Mutational analysis of a nanobody against a thioredoxin-like fold protein

The target is a thioredoxin-like fold domain-containing protein from Candidatus Saccharibacteria.

Target sequence: MRAVVIYKERSDHAREVDDYMRDYTRQTGKRLEVIDPDSRDGADFCRVYDVVEYPTILALSDDGQVLKQWRGRPLPVIGQVGYYG

Starting nanobody, numbered sequentially along the chain: DVQLVESGGGLVQAGGSLRLSCAASGFTFSRSVMYWGRQAPGKGREWVSGITPKGKITAYASSVKGRFTISRDNAKNTLYLQMNNLKPEDTALYYCARMEPDFRSGRLRLLYHWGQGTQVTVSS

A model of the two together, with the target as the first chain:
């Protein structure tokens, strides 16, 4: 299992997501994987996974099945995400 | 070796229907993200529809939403595209693809395999 965050680094939500990721690593010892929806591969990922709102956090199985999704704000409690990551 | 073999293309009149199939081998189909793309003559590749490994999430390009349905049969290692209400603009080479997200480099990289495609021609 892994947790990924999809957000735009040049956006009004970027500071909040950046702070969340640092807190996530501090509390869990794990790193959220980042997907840039404006990159070629990030855009393709978002099309297939139907990600249309930012920020979005996904919990994924090792084979890419969506186990949990948190769309938009507020960002979920870190413990909920850390359960998967 | 990954192998993807598309079938079910052909010539159809506008308003008609076709069902495309993609037979998969050489990988664990039931654990793979799959999609359909298409390429019209003189144009770049266009993403059409995608489906997650268990089929829980499906997604469509706006140009085909409501007309096309992606599905999969994991017991048969087969991906499908049901195409209804076909338009001349749907004329293209249709190909299936396996998409594998890879995070090993510290960022998302998508690894793709695709088939040779099957031709769909929609007459007016």

All structures and binding effects described here are computed estimates that await experimental confirmation.

1. Once R31G/L108G is made, the predicted interaction with the target is undermined. In the starting binder, Arg31 of CDR1 lies against target Asp63, and Leu108 of CDR3 rests on target Ile35, Asp41 and Phe45. Glycine removes both side chains, and the mutant cannot be placed reliably on the target. Lost hydrophobic burial and looser loops are plausible causes, but the two mutations cannot be judged separately.

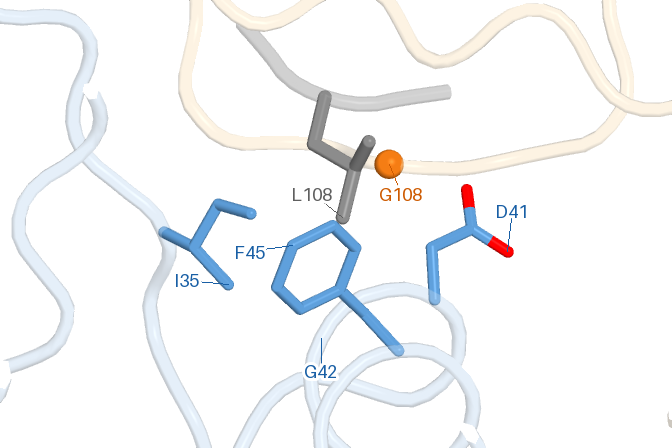
L108G beside target Ile35, Asp41, Gly42 and Phe45, with the old side chain in gray, the new residue in orange and the target residues in blue. Only one of the repeated predictions is pictured each time, with dashes for its possible hydrogen bonds; the description keeps to bonds found in a majority of the models.

2. Once P53L is introduced, the modelled interaction persists at about the same strength. Pro53 in CDR2 sits against target Gly64, whereas the larger leucine meets Gln65 and the binder shifts. Binder Tyr35 and Thr58 now reach target Val48, while binder Lys54 leaves target Gln65 and binder Tyr112 loses its hydrogen bond to target Asp44. Gains and losses appear to cancel, and proline is kept.

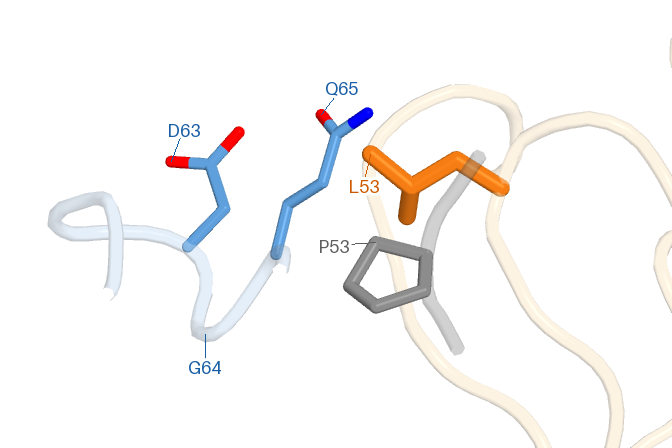
P53L beside target Asp63, Gly64 and Gln65.

3. In the I51V/I57W/L108N mutant, the predicted interaction is weakened. In CDR2, Ile51 only grazes target Val48, while Ile57 lies on target Tyr49 and Val66. No dependable binding geometry emerges for the mutant. Tryptophan may be too bulky at 57, or the polar Asn108 may suit target Ile35 and Phe45 poorly, and the starting design remains the running best.

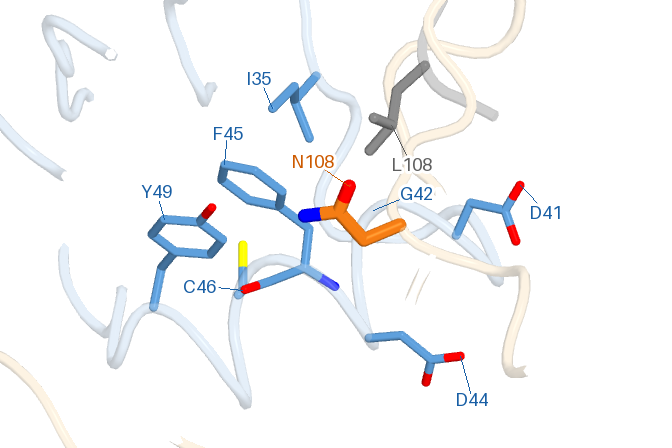
L108N, superimposed on the earlier design's pose, with target residues including Ile35, Asp41 and Phe45.

4. Computationally, the binder carrying P53S/F103S binds unfavorably compared with the running best. Phe103 in CDR3 normally spans Arg2, Val4, Glu33 and Ile35 on the target's strands, a surface that a small, polar serine is unlikely to cover. Ser53 also removes the rigid ring next to target Gly64. The mutant's placement is uncertain, so either change could contribute, and neither is kept.

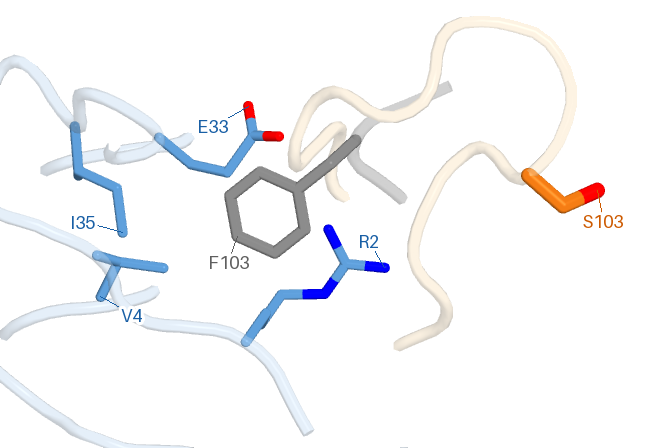
F103S, overlaid on the earlier design's pose, with target Arg2, Val4, Glu33 and Ile35.

5. Once F103P/L110G is made, the computed interaction is undermined. Besides the aromatic ring at 103, the binder gives up Leu110 of CDR3, which rests on Asp41 and Asp44 of the target helix and hydrogen bonds to Asp41 through its backbone. No reliable complex is obtained, perhaps because proline and glycine both reduce contact surface and alter the loop's preferred shape. The pair is discarded.

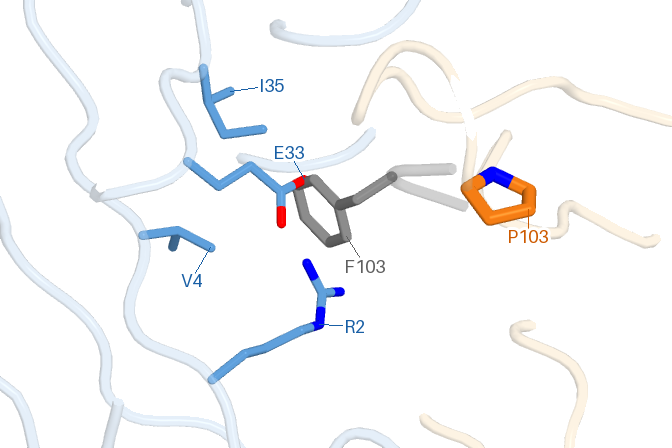
F103P beside target Arg2, Val4, Glu33 and Ile35.

6. Once R31Q/I57L is introduced, the predicted interaction persists essentially unaltered. Binder Gln31 touches target Asp63 as arginine did, and binder Leu57 retains target Tyr49 but no longer reaches Val66. This suggests that neither the charge at 31 nor the exact branching at 57 is essential here. The running best is unchanged.

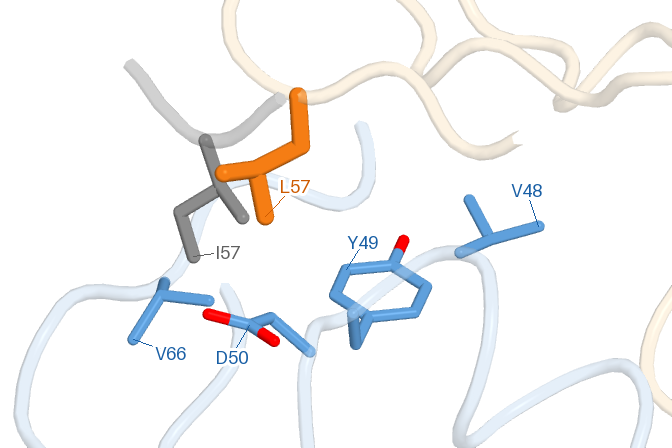
I57L beside target Val48, Tyr49, Asp50 and Val66.

7. In the V33A mutant, the modelled interaction is strengthened. Val33 in CDR1 presses on target Val48 and Tyr49, which alanine only brushes. Contacts nevertheless appear elsewhere: binder Lys54 meets target Asp63, binder Met99 meets target Asp44, and binder Tyr112 hydrogen bonds to target Asp41. The smaller side chain probably lets the surrounding loops settle against the target. This mutant becomes the running best.

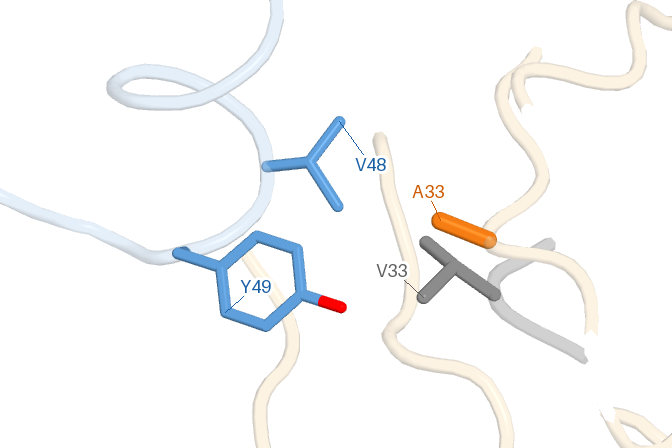
V33A beside target Val48 and Tyr49.

8. Computationally, the binder carrying R109P binds far less favorably than the running best. Arg109 in CDR3 has only marginal contact with target Asp41, so lost side-chain contact hardly explains why the mutant lacks a well-defined placement. Proline restricts the backbone and removes an amide hydrogen, which may distort the stretch presenting binder Leu108 and Leu110. Arginine is retained.

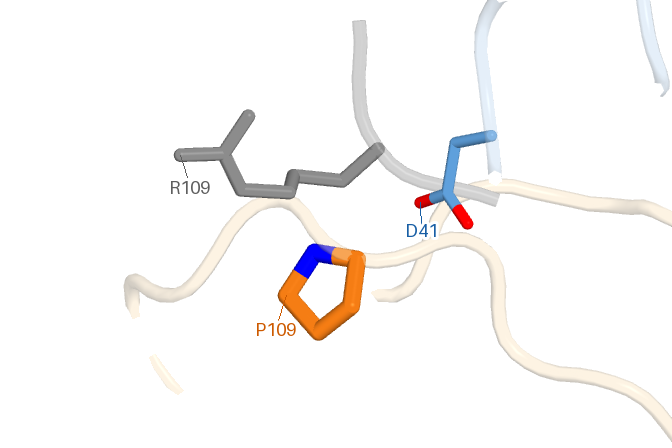
R109P, superimposed on the earlier design's pose, with target Asp41.

9. Once R31K is made, the predicted interaction is preserved much as in the running best. Binder Arg31 at this stage lies on target Asp63 and donates a hydrogen bond to the backbone of target Asp62. Lysine keeps the Asp63 contact without that bond, which therefore seems to contribute little. The mutation is not carried forward.

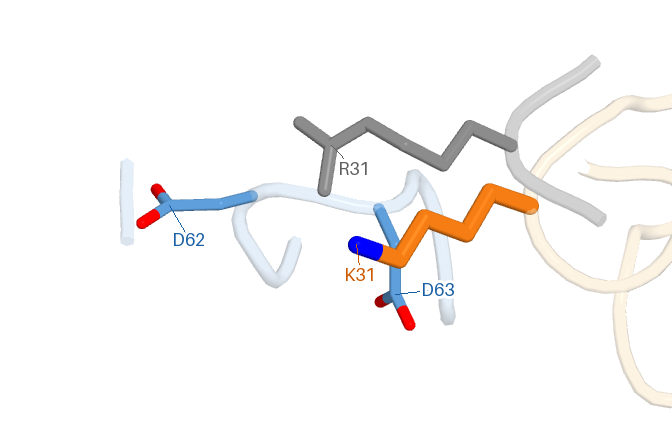
R31K beside target Asp62 and Asp63.

10. Once R31Y is introduced, the computed interaction remains about as strong. Tyrosine also rests on target Asp63 without bonding to Asp62. Binder Ile57 loses target Val66, and binder Tyr112 loses its hydrogen bond to target Asp41, with no evident net cost. Position 31 appears to accept quite different long or bulky side chains, and arginine stays.

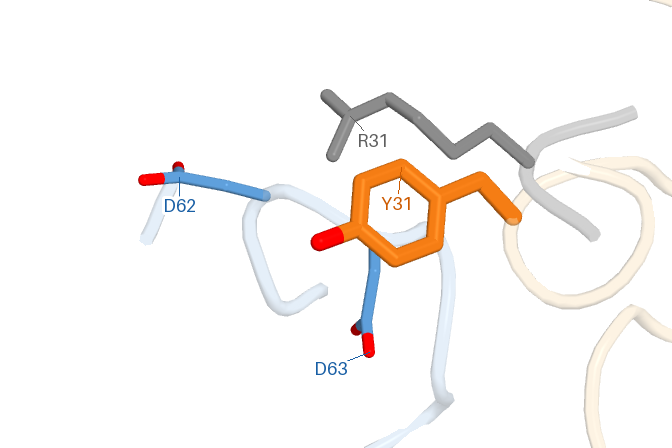
R31Y beside target Asp62 and Asp63.

11. In the K54G/L110I mutant, the predicted interaction is strengthened. Lys54 in CDR2 touches target Gln65 and forms a salt bridge with target Asp63. Glycine merely skims Gln65, and binder Arg31 takes over the salt bridge. Binder Ile110 keeps both the backbone hydrogen bond and the packing with target Asp41, but releases Asp44. The benefit could arise from the exchange of charged partners, a more relaxed CDR2 turn or the β-branched isoleucine steadying CDR3. Both mutations enter the running best.

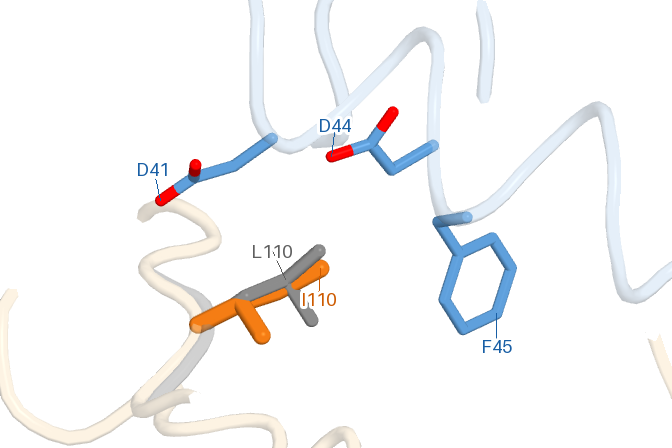
L110I beside target Asp41, Asp44 and Phe45.

12. Computationally, the binder carrying A33V/P101F/L111Y binds favorably compared with the running best. Pro101 in CDR3 has no persistent target contact, whereas Phe101 lies against Phe45 and Tyr49 of the target helix, an aromatic surface well suited to a phenyl ring. Binder Val33 again presses on target Val48 and Tyr49, and neither residue at 111 in CDR3 engages the target steadily. Binder Ala59 and Arg107 gain contact with target Val48 and Val34 respectively, while binder Leu108 leaves target Asp41. The aromatic packing is an attractive explanation, although this mutant alone cannot establish it. All three mutations are carried forward.

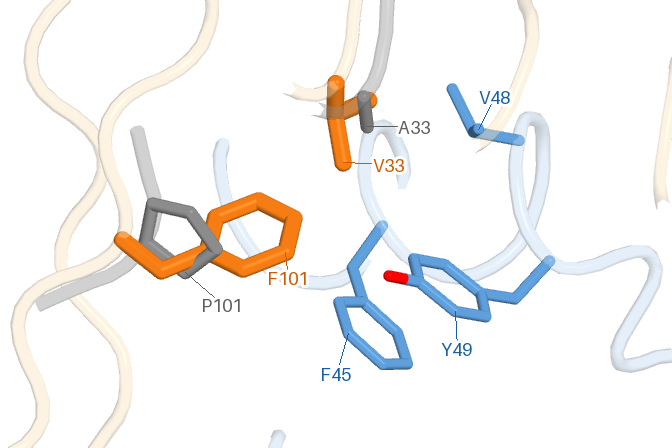
A33V and P101F beside target Phe45, Val48 and Tyr49.

13. Once R107N/R109K is made, the modelled interaction is undermined. Arg107 in CDR3 forms a salt bridge with target Glu9 and lies along target Val34, and the short, neutral asparagine does neither. Binder Lys109 grazes target Asp41 just as arginine does. The backbone hydrogen bonds from binder Gly106 and Leu108 to the backbone of target Val34 also disappear, as does the bond between binder Tyr112 and target Asp41. The contacts point toward position 107, which may help hold CDR3 against the target strand, but its effect is not isolated. Both arginines are kept.

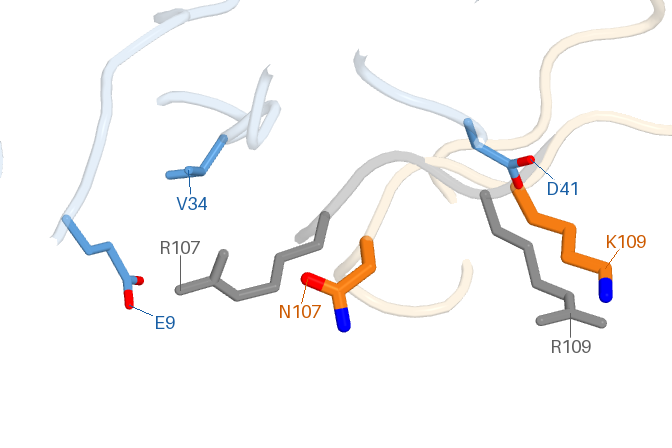
R107N and R109K beside target Glu9, Val34 and Asp41.

14. Once Y111L is introduced, the predicted interaction persists largely unaltered. Neither side chain has a lasting contact with the target, and the separation of binder Met99 from target Val48 has little apparent effect. This reversion suggests that L111Y contributes little to the gain in mutant 12. The running best keeps Tyr111.

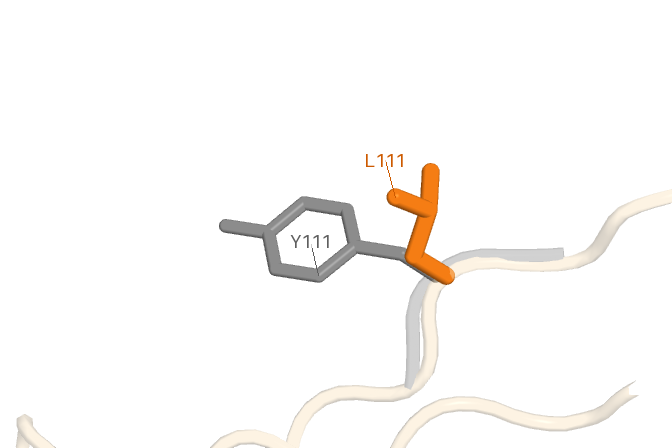
Y111L, with no target residue near enough to be drawn.

15. With V33A applied to the current running best, the computed interaction is strengthened. Valine's packing on target Val48 and Tyr49 shrinks to a light touch on Val48, and binder Ala59 also withdraws from that residue. No new contact explains the gain, although relief of crowding would fit both this result and mutant 7. Since valine is less favorable at 33 and Tyr111 is roughly neutral, P101F is the likely source of the improvement in mutant 12. Ala33 joins the running best.

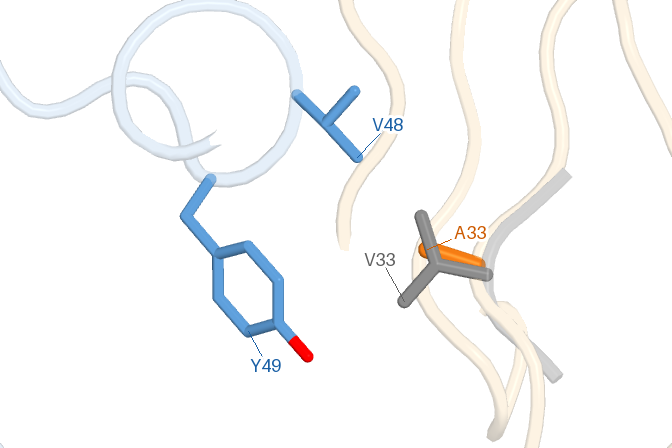
V33A with target Val48 and Tyr49.

16. Computationally, the binder carrying F101E/G106Y/R107H binds much less favorably than the running best. Binder Glu101 still meets target Phe45 and Tyr49, and even hydrogen bonds to Tyr49, but it sets a charge against an aromatic patch. Binder Tyr106 rests on the target's Arg31 and lacks glycine's backbone hydrogen bond to target Val34. Binder His107 loses the salt bridge to target Glu9 and scarcely reaches Val34. In addition, binder Leu108 loses its backbone bond to Val34, and binder Pro53 leaves target Asp63. The cost of desolvating glutamate and the broken strand pairing may both contribute, and the mutant is discarded.

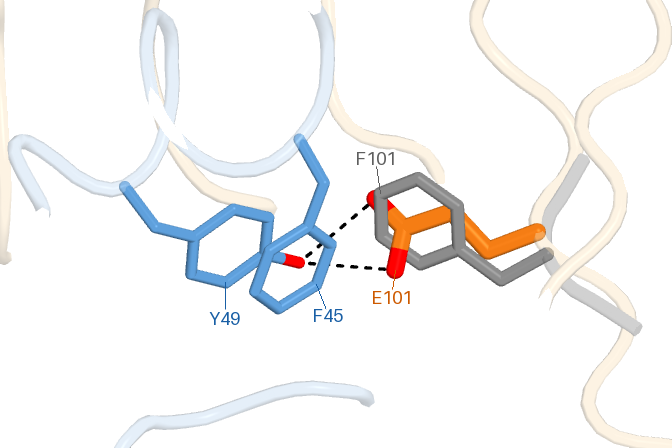
F101E beside target Phe45 and Tyr49.

17. Once P53N is made, the predicted interaction is undermined. Binder Pro53 now fits against Asp63 and Gly64 of the target loop. Asparagine retains Gly64 and replaces the packing on Asp63 with a hydrogen bond to its backbone. That bond, which must compete with water, apparently fails to repay the lost nonpolar contact, a reading consistent with the earlier tolerance of leucine. Proline stays.

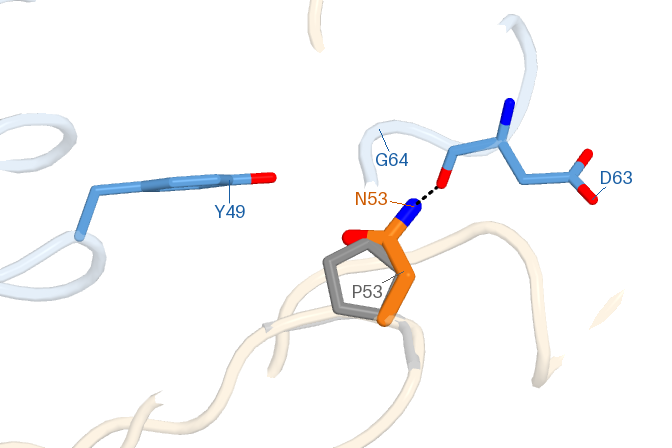
P53N beside target Tyr49, Asp63 and Gly64.

18. Once F103L is introduced, the modelled interaction weakens sharply. Where phenylalanine covers target Arg2, Val4, Glu33 and Ile35, leucine reaches only Glu33. Binder Arg107 also loses its packing on target Val34, and renewed contact between binder Leu108 and target Asp41 does not compensate. This single mutation suggests that hydrophobicity alone is insufficient at 103, and that the strands call for a broad, flat ring. Phe103 is retained.

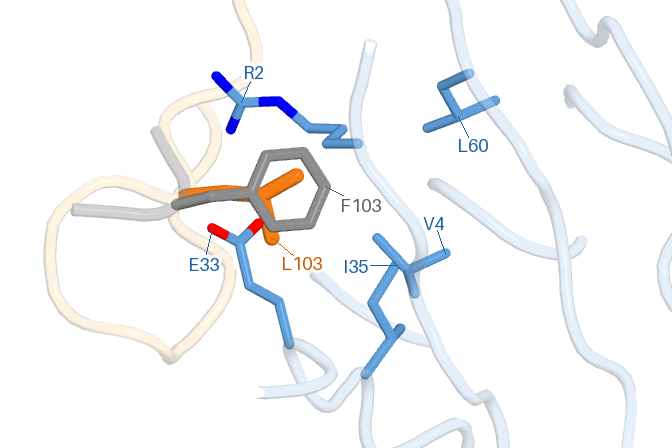
F103L beside target Arg2, Val4, Glu33, Ile35 and Leu60.

19. In the I51P/R109F/I110Q mutant, the predicted interaction is greatly weakened. Binder Ile51 and Arg109 only brush target Val48 and Asp41 respectively, while binder Ile110 rests on Asp41 and hydrogen bonds to it through the backbone. The mutant cannot be positioned with confidence. Proline may disturb the strand leading into CDR2, and the other mutations may reshape CDR3, but their effects cannot be separated. None is adopted.

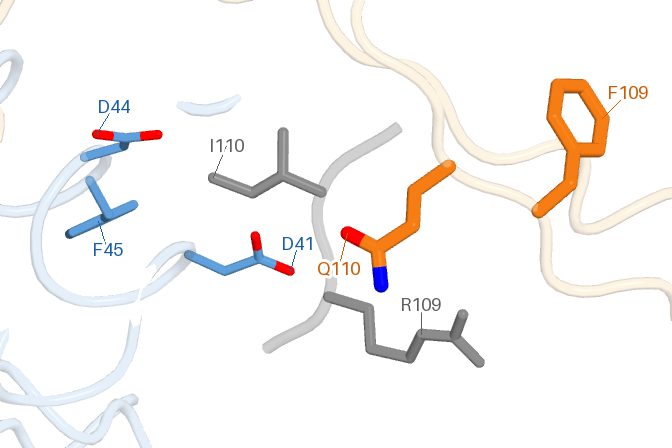
I110Q and R109F, overlaid on the earlier design's pose, with target Asp41, Asp44 and Phe45.

The best design overall is mutant 15, which differs from the start by V33A/K54G/P101F/L110I/L111Y. Its interface is modelled with confidence, and its predicted binding is far more favorable than that of the starting nanobody.

Final sequence: DVQLVESGGGLVQAGGSLRLSCAASGFTFSRSAMYWGRQAPGKGREWVSGITPGGKITAYASSVKGRFTISRDNAKNTLYLQMNNLKPEDTALYYCARMEFDFRSGRLRIYYHWGQGTQVTVSS

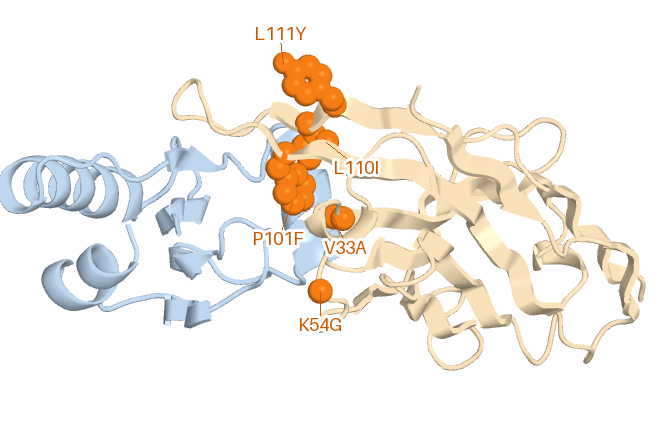
The whole final complex, with the target in pale blue, the binder in pale orange and the side chains that differ from the start as orange spheres.

The predictions favor a binder whose CDR3 engages both the strands and the helix of this target. Aromatic rings suit two sites, with Phe103 over target Arg2, Val4, Glu33 and Ile35, and Phe101 against target Phe45 and Tyr49. Binder Gly106 and Leu108 pair with the backbone of target Val34, the leucine also covering target Ile35 and Phe45, while the long, positively charged Arg107 reaches target Glu9. On the acidic part of the helix, the aliphatic Ile110 of the binder holds target Asp41, Tyr112 hydrogen bonds to target Asp41 and Asp44, and Met99 lies across target Asp44 and Val48.

Outside CDR3, the models favor a small alanine at 33 facing target Val48, a nonpolar residue such as proline at 53, and an aliphatic side chain at 57, which joins binder Thr52 against target Tyr49. Framework Trp47 rests on target Arg47. Binder Arg31 pairs with target Asp63 alongside Gly54, although position 31 tolerates glutamine, lysine and tyrosine in earlier backgrounds. The predictions argue most directly against leucine at 103, proline at 109, asparagine at 53 and the extra bulk of valine at 33. Less certainly, because the evidence comes from combined mutations, they disfavor a charge at 101, a bulky residue at 106, the loss of arginine at 107, and glycine or polar side chains at 108 and 110.